User: A threonine on a strand of ribosome-binding factor A, from Betaproteobacteria, offers its hydroxyl to the site that this three-helix minibinder covers.

Target: MANFPRSRRIADQIQRDLSDILRRDFRDPRLGMVTITDVDVSRDFSHATIYISSLQGNEVLAASVTALSEGAGYLRSLLGKRLSLRVLPQLHFVADTTLDRAISLSSLIDQAIADDSKHPKD

Starting binder: SNQELARIAEILRLFLRNAFAANGYNEELQREFDRLAAEFGAAFGRGDEAEMRRILKQLVDVIQRV

This is the structural model for those sequences.
Amino acid sequence: MANFPRSRRIADQIQRDLSDILRRDFRDPRLGMVTITDVDVSRDFSHATIYISSLQGNEVLAASVTALSEGAGYLRSLLGKRLSLRVLPQLHFVADTTLDRAISLSSLIDQAIADDSKHPKD
Amino acid sequence: SNQELARIAEILRLFLRNAFAANGYNEELQREFDRLAAEFGAAFGRGDEAEMRRILKQLVDVIQRV
């Protein structure tokens, strides 16, 4: 993915503004506690891929992505009001499973420590 | 891998920021997170994966206390 400064700058702005919109203006009971971990804007600015993570596990993450995807048009409308962009990308929400693997790995470490009393810390 | 653990630490900082935005800023928890993040960076430089994983758990704990 090339260092395209304008595309990167718009992606960063979307990440900030959309995070705020999700916190303030999006009311869907399926939406759990989520964080936008990255935004990738296509070179022609027609599409933005929004990567979503959750500390509440895969089921909450999947439900959150579904709710966000169903509300994507509404969210795009709200984002457009904030950014005043002439071209506003279509929003595509996808799960970022990196954190889920970390949670599973941490659980394995915790279980191993408890089983053999191996504690590198303390 | 060490690079994956580093990416996870960066993700956790985003979660902290969002937690403060939702529940209110807490300077003590911010300082604790920053101290742990500095310790993570040192462990990353040494390639100490076990220490990196231990610190990630503490970072999650800080976020959950917001």

How should I read the comparisons between variants?

Model: All structures and binding effects here are computed; none is measured. Each variant makes replacements in the best design so far, initially the starting binder, and is compared with it.

User: In binder helix 1, E4 has no steady partner and I11 rests against target T37 and T98. If E4K and I11V were the only differences, would predicted binding remain the same?

Model: No, it is predicted to decrease greatly. No reliable pose emerges, so contacts cannot explain the loss or assign it to either replacement.

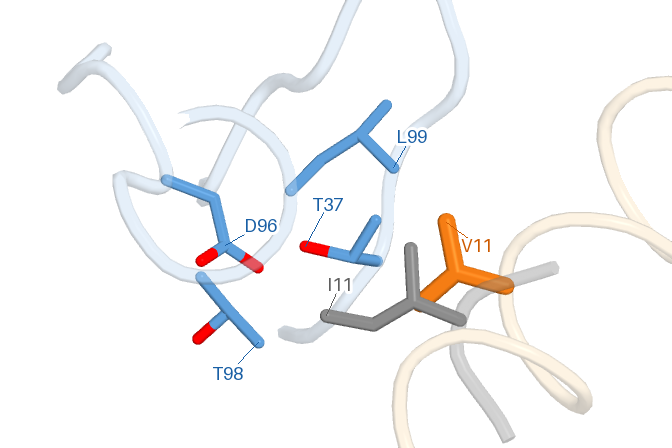
I11V near target T37 and T98, with the old side chain gray, the new one orange and target residues blue. Throughout, dashed lines are the polar contacts of just the one model drawn; the text follows the consensus of the predictions, so the two can differ.

User: Also in helix 1, F15 touches target V34, T35, S53, S54, L55 and L99. Does F15H improve predicted affinity?

Model: Yes, predicted affinity improves greatly, and F15H carries forward. Histidine keeps much of the ring contact and hydrogen-bonds to target T35 and S53. A small polar ring probably suits these hydroxyls, with which phenylalanine cannot form such bonds.

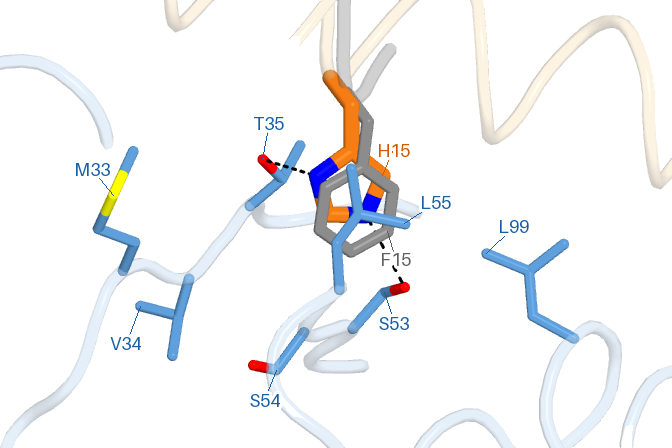
F15H among target T35, S53, S54 and L55.

User: Binder N18 now hydrogen-bonds to target R23, T35 and the V34 backbone, while K57, in helix 3, has no steady partner. Are N18D and K57E likely to hurt the interaction?

Model: No, they are predicted to help, and both carry forward. D18 touches and hydrogen-bonds to target T35. Added negative charge may suit nearby target R23, though neither replacement is isolated.

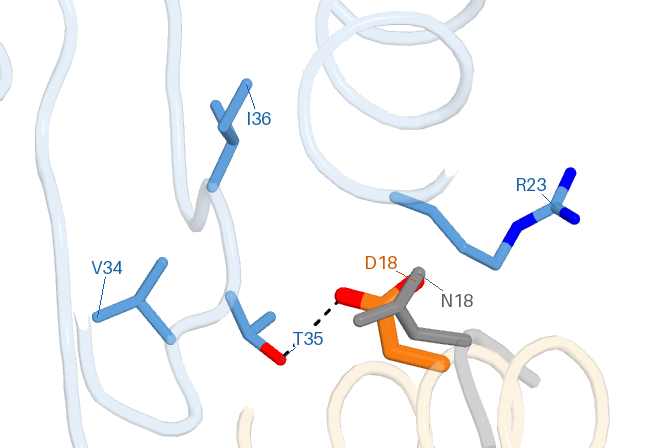
N18D beside target R23, V34 and T35.

User: In helix 3, R53 grazes target R101 and E57 makes no lasting contact. Could R53K with E57K weaken the modelled interaction?

Model: Yes, it likely weakens in the model. K53 meets target I109 and K57 forms a salt bridge with target D110, but the pose shifts, perhaps costing more than those contacts supply.

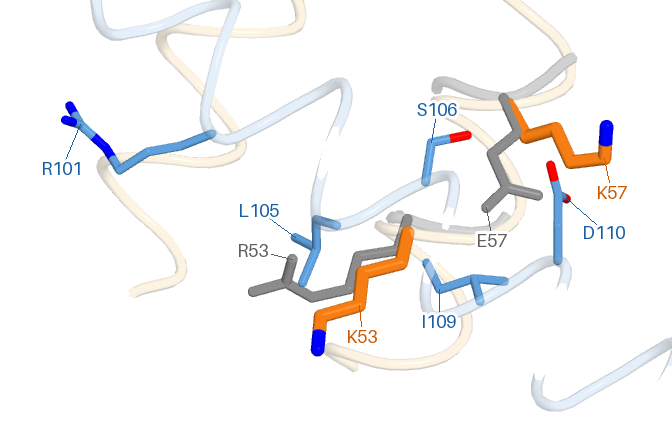
R53K and E57K near target R101, I109 and D110.

User: I8, in helix 1, lies against target T98, L99 and A102; Q64, in helix 3, has no regular partner. How do I8N and Q64H affect the computed favourability of binding?

Model: It is predicted to go down. N8 keeps only target L99, H64 brushes target L55 and L108, and binder R7 loses its hydrogen bond to the target T37 backbone. A polar amide may fit poorly in position 8's largely nonpolar surroundings.

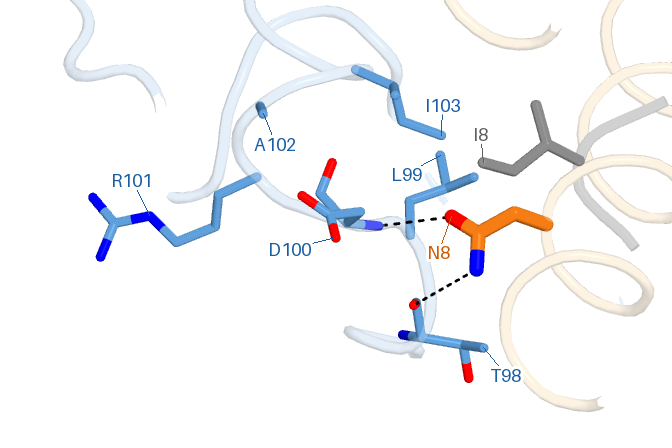
I8N beside target T98, L99 and A102.

User: L14, in helix 1, leans on target T37. Assuming the L14F variant were built, would it beat the best design so far?

Model: Probably not; it is predicted to fall far short. F14 still touches target T37 and binder R7 gains a salt bridge to target D96, but binder L12 loses target L99. The ring may be too bulky for the helix to seat properly.

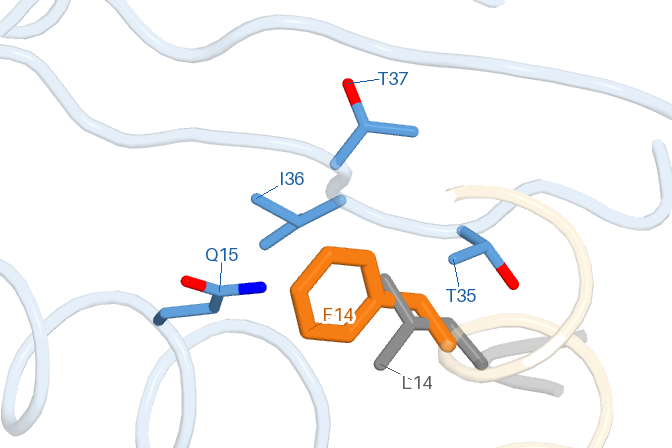
L14F near target Q15, T35 and T37.

User: Along helix 1, L12 touches target L99 and A21 touches target R23. With only L12V and A21R changed, would predicted binding stay the same?

Model: No, a large decrease is predicted. Both contacts persist, but R21 puts positive charge beside target R23, and binder I8 loses target T98 and L99. Repulsion, the shorter valine or both could be responsible.

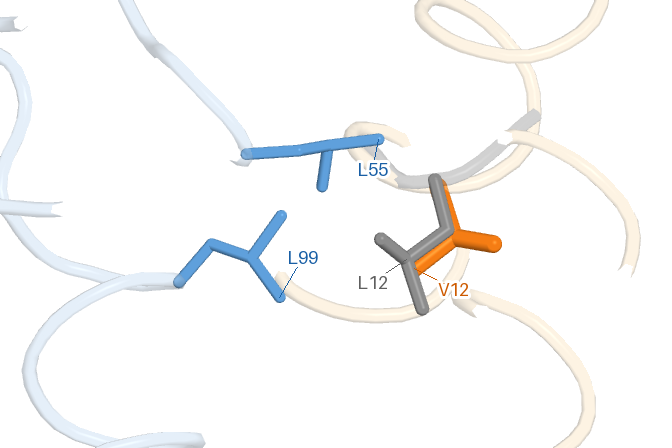
L12V beside target L55 and L99.

User: Binder D18 hydrogen-bonds to target T35, and the terminal V66 has no steady partner. Do D18N and V66L improve predicted affinity?

Model: No, predicted affinity drops. N18 regains hydrogen bonds to target R23 and the V34 backbone, while L66 stays unengaged. These contacts do not explain the drop; losing aspartate's charge might.

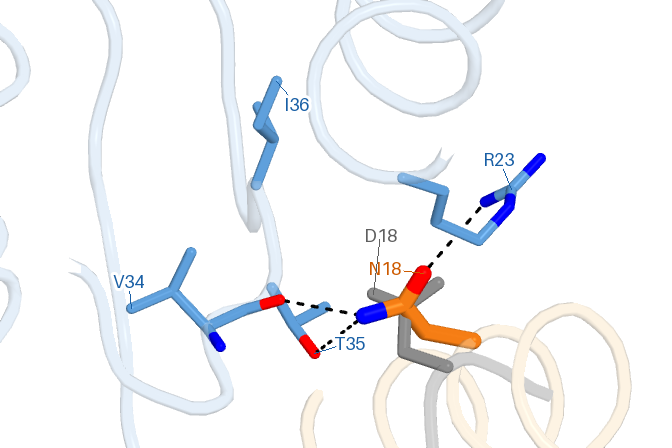
D18N among target R23, V34 and T35.

User: Binder H15 hydrogen-bonds to target T35 and S53. Is H15Y likely to hurt the interaction?

Model: Yes, it is predicted to hurt badly. Tyrosine bonds instead to the backbone of target M33 and L55, and the pose shifts. As with phenylalanine, the larger ring apparently cannot reproduce histidine's fit between the hydroxyls.

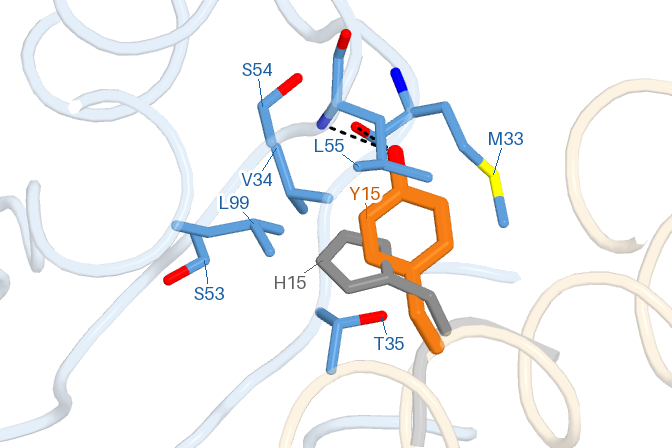
H15Y near target M33, T35, S53 and L55.

User: Binder A22 and R53 just reach target R23 and R101, respectively, and E57 has no firm contact. Could A22E, R53K and E57K weaken the modelled interaction?

Model: Yes, weakening is expected. E22 lies against target R23, K53 meets target I109, and K57 pairs with target D110. The added contacts leave the loss unexplained, but the same lysines also fare worse without A22E.

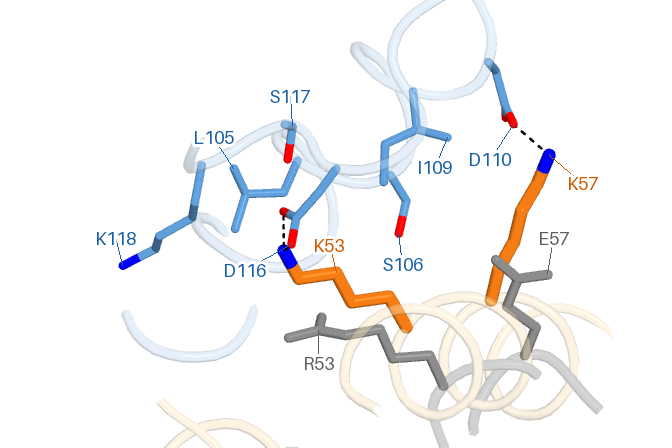
R53K and E57K beside target S106, I109 and D110.

User: Binder D18 bonds to target T35, R53 skims target R101, and D61, in helix 3, lacks a steady partner. What do D18N, R53K and D61E do to the computed favourability of binding?

Model: It goes down in the prediction. N18 again bonds to target R23, V34 and T35, while K53 and E61 hold no contact. A second loss involving D18N suggests that aspartate is preferable, without isolating it.

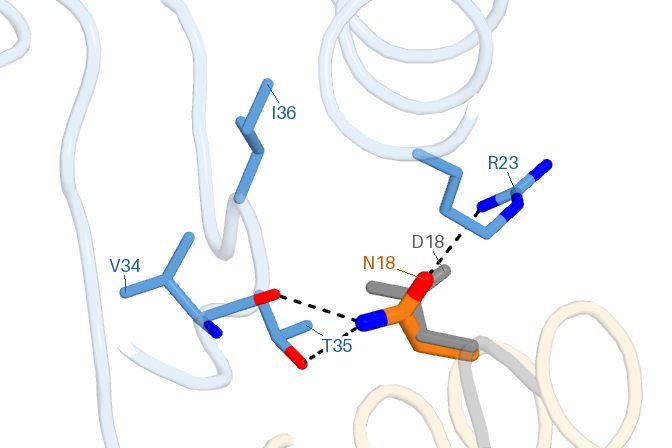
D18N near target R23, V34, T35 and I36.

User: Neither E57 nor Q64 consistently touches the target. Would a variant with E57S and Q64M beat the best design so far?

Model: Probably not; it is expected to fall short. S57 only brushes target L108, Q111 and A112, and M64 finds no steady partner. The contacts offer no clear reason.

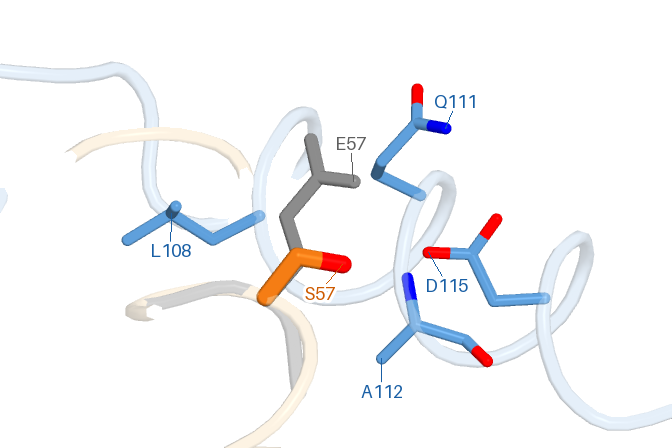
E57S near target L108, Q111 and A112, with the old binder laid onto the new pose.

User: Binder L12 rests against target L99. If L12K were the only difference, would predicted binding hold steady?

Model: No, it is predicted to decrease sharply, and the complex has no dependable pose. A charged side chain probably sits poorly against that nonpolar leucine, where it would have to shed water.

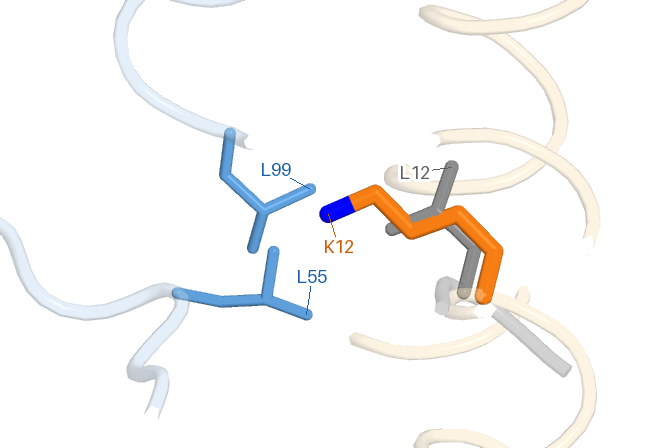
L12K beside target L55 and L99, with the variant laid onto the earlier design's pose.

User: Binder E4 now forms a salt bridge with target R101, I8 touches target T98, L99 and A102, and Q64 remains unengaged. Do E4Y, I8A and Q64F improve predicted affinity?

Model: Yes, predicted affinity improves, and all three carry forward. Y4 lies against target R101 and A102, A8 only grazes its former partners, and F64 nestles among target L55, L108, I109 and A112. Binder L5, R7 and R53 also gain contacts. The rings may bury more surface while alanine makes room, but the credit belongs to the set.

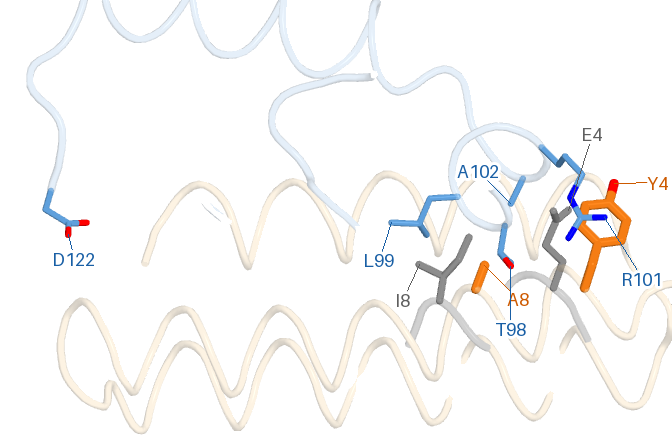
E4Y and I8A near target T98, L99, R101 and A102.

User: E10, in helix 1, has no lasting contact; L56, in helix 3, touches target I103. Are E10R and L56Q likely to hurt the interaction?

Model: Yes, a large loss is predicted. R10 finds no partner, Q56 hardly reaches target I103, and the pose shifts, costing contacts elsewhere. Making a nonpolar contact polar is a plausible cause, though the charge reversal may contribute.

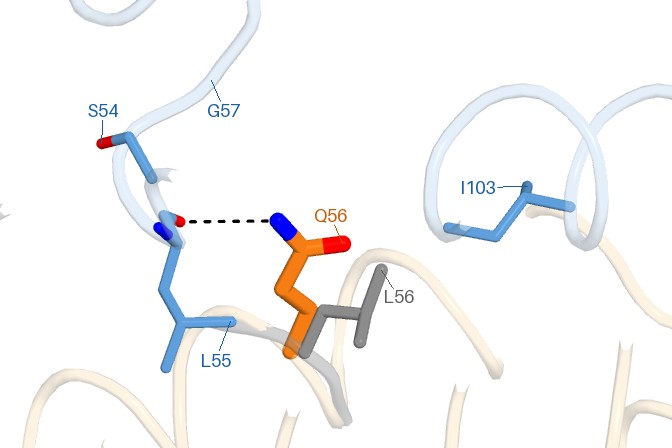
L56Q near target L55 and I103, with the old binder laid onto the new pose.

User: Binder D18 bonds to target T35, and F64 sits among target L55, L108, I109 and A112. How do D18H and F64Y affect the computed favourability of binding?

Model: It is predicted to fall. H18 keeps the bond to target T35; Y64 bonds to the target L55 backbone but loses I109 and A112. Reduced nonpolar contact or the missing negative charge could account for it.

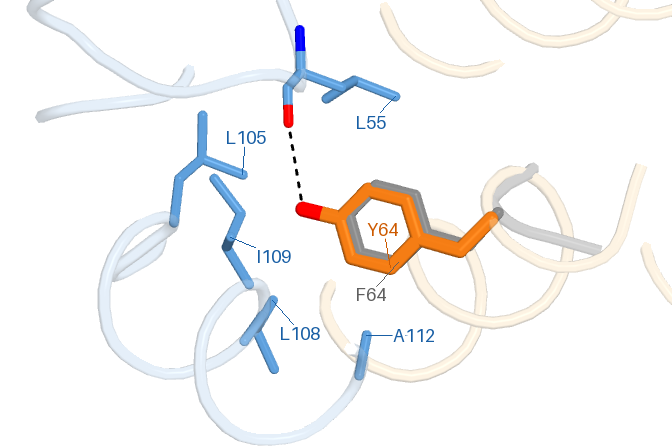
F64Y among target L55, L108, I109 and A112.

User: Binder L14 leans on target T37, and E57 now lies along target I103 and L108. If built, would a variant with L14N and E57F beat the best design so far?

Model: Probably not; predicted binding falls far short. N14 merely skims target T35, I36 and T37, F57 holds no contact, and the pose shifts. Given L14F as well, the strand may favour leucine's size and shape, although E57F could share the blame.

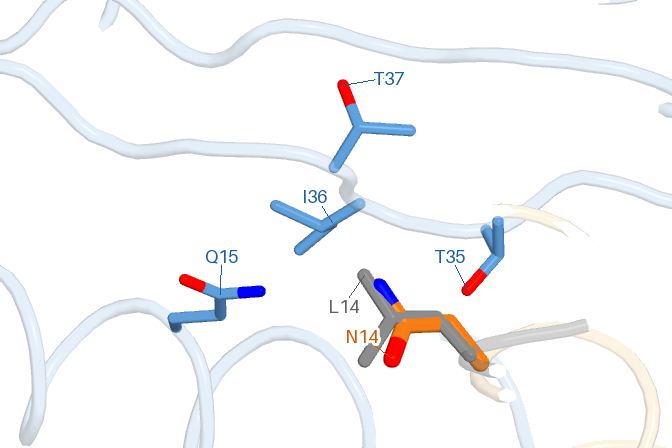
L14N beside target T35, I36 and T37.

User: Binder A8 grazes target T98, L99 and A102, A21 touches target R23, and R65, in helix 3, is unengaged. Could A8M, A21L and R65M weaken the modelled interaction?

Model: Yes, it is predicted to weaken greatly. M8 meets target L99 and A102, L21 keeps target R23, and M65 stays unengaged, but binder L5, R53 and E57 lose contacts. Extra bulk at 8 or 21 may prop the surfaces apart.

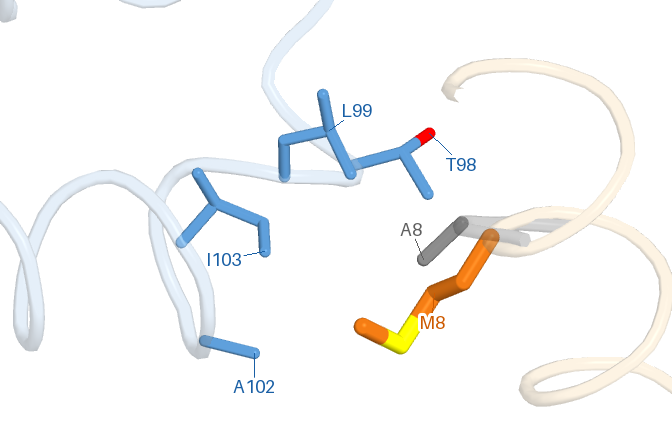
A8M near target T98, L99 and A102.

User: Binder E57 rests along target I103 and L108. If E57M were the only difference, would predicted binding remain the same?

Model: Yes, it is predicted to remain about the same, so E57 stays. Methionine touches the same residues, and binder V60 gains contact with target L55. In this design, the side chain's length may matter more than its charge.

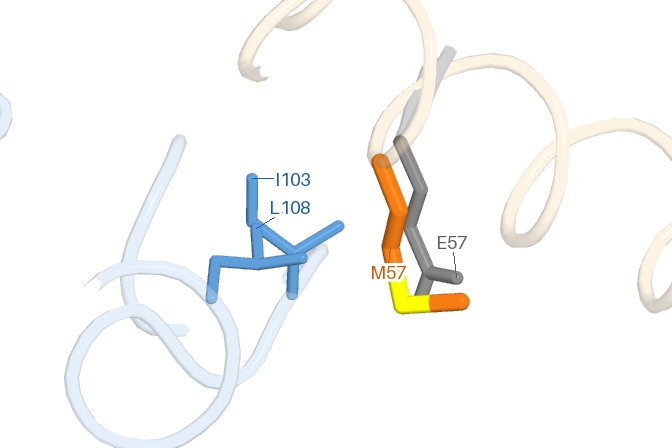
E57M beside target I103 and L108.

User: Which design ranks best overall?

Model: The variant carrying E4Y, I8A, F15H, N18D, K57E and Q64F. It is predicted to bind far better than the start, and its interface is modelled with confidence.

Its sequence: SNQYLARAAEILRLHLRDAFAANGYNEELQREFDRLAAEFGAAFGRGDEAEMRRILEQLVDVIFRV

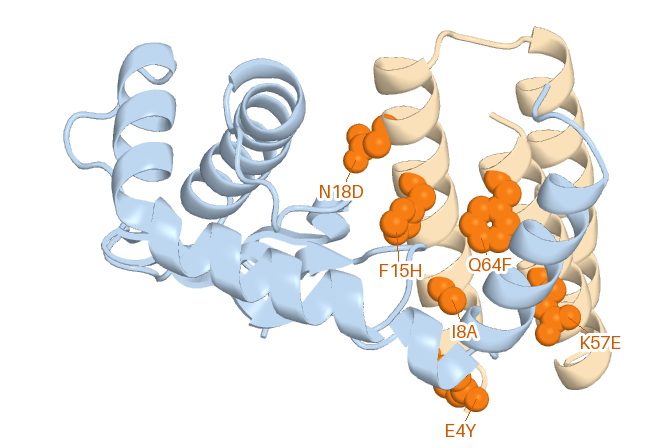
The whole final complex, with the target pale blue, the binder pale orange and side chains that differ from the start as orange spheres.

User: What does this target want from a binder?

Model: The predictions favour a compact polar patch flanked by well-fitted nonpolar side chains. Single replacements give the clearest evidence, all in binder helix 1: histidine at 15 to bond with target T35 and S53, leucine at 14 against target T37, and leucine at 12 against target L99.

Combined replacements suggest the rest. Helix 1 appears to do best with tyrosine at 4 beside target R101 and A102, isoleucine at 11 between target T37 and T98, aspartate at 18 on target T35, and small residues at 8 and 21. In helix 3, the predictions favour leucine at 56 against target I103 and phenylalanine at 64 in the hydrophobic patch around target L55 and L108. Either glutamate or methionine serves at 57.

They disfavour larger rings at 14 or 15 and lysine at 12 and, less certainly, positive charge beside target R23, polar amides at 8, 14 or 56, and paired lysines at 53 and 57. Extra hydrogen bonds or salt bridges do not ensure better predicted binding, especially when they come with a shifted pose or lost nonpolar contact.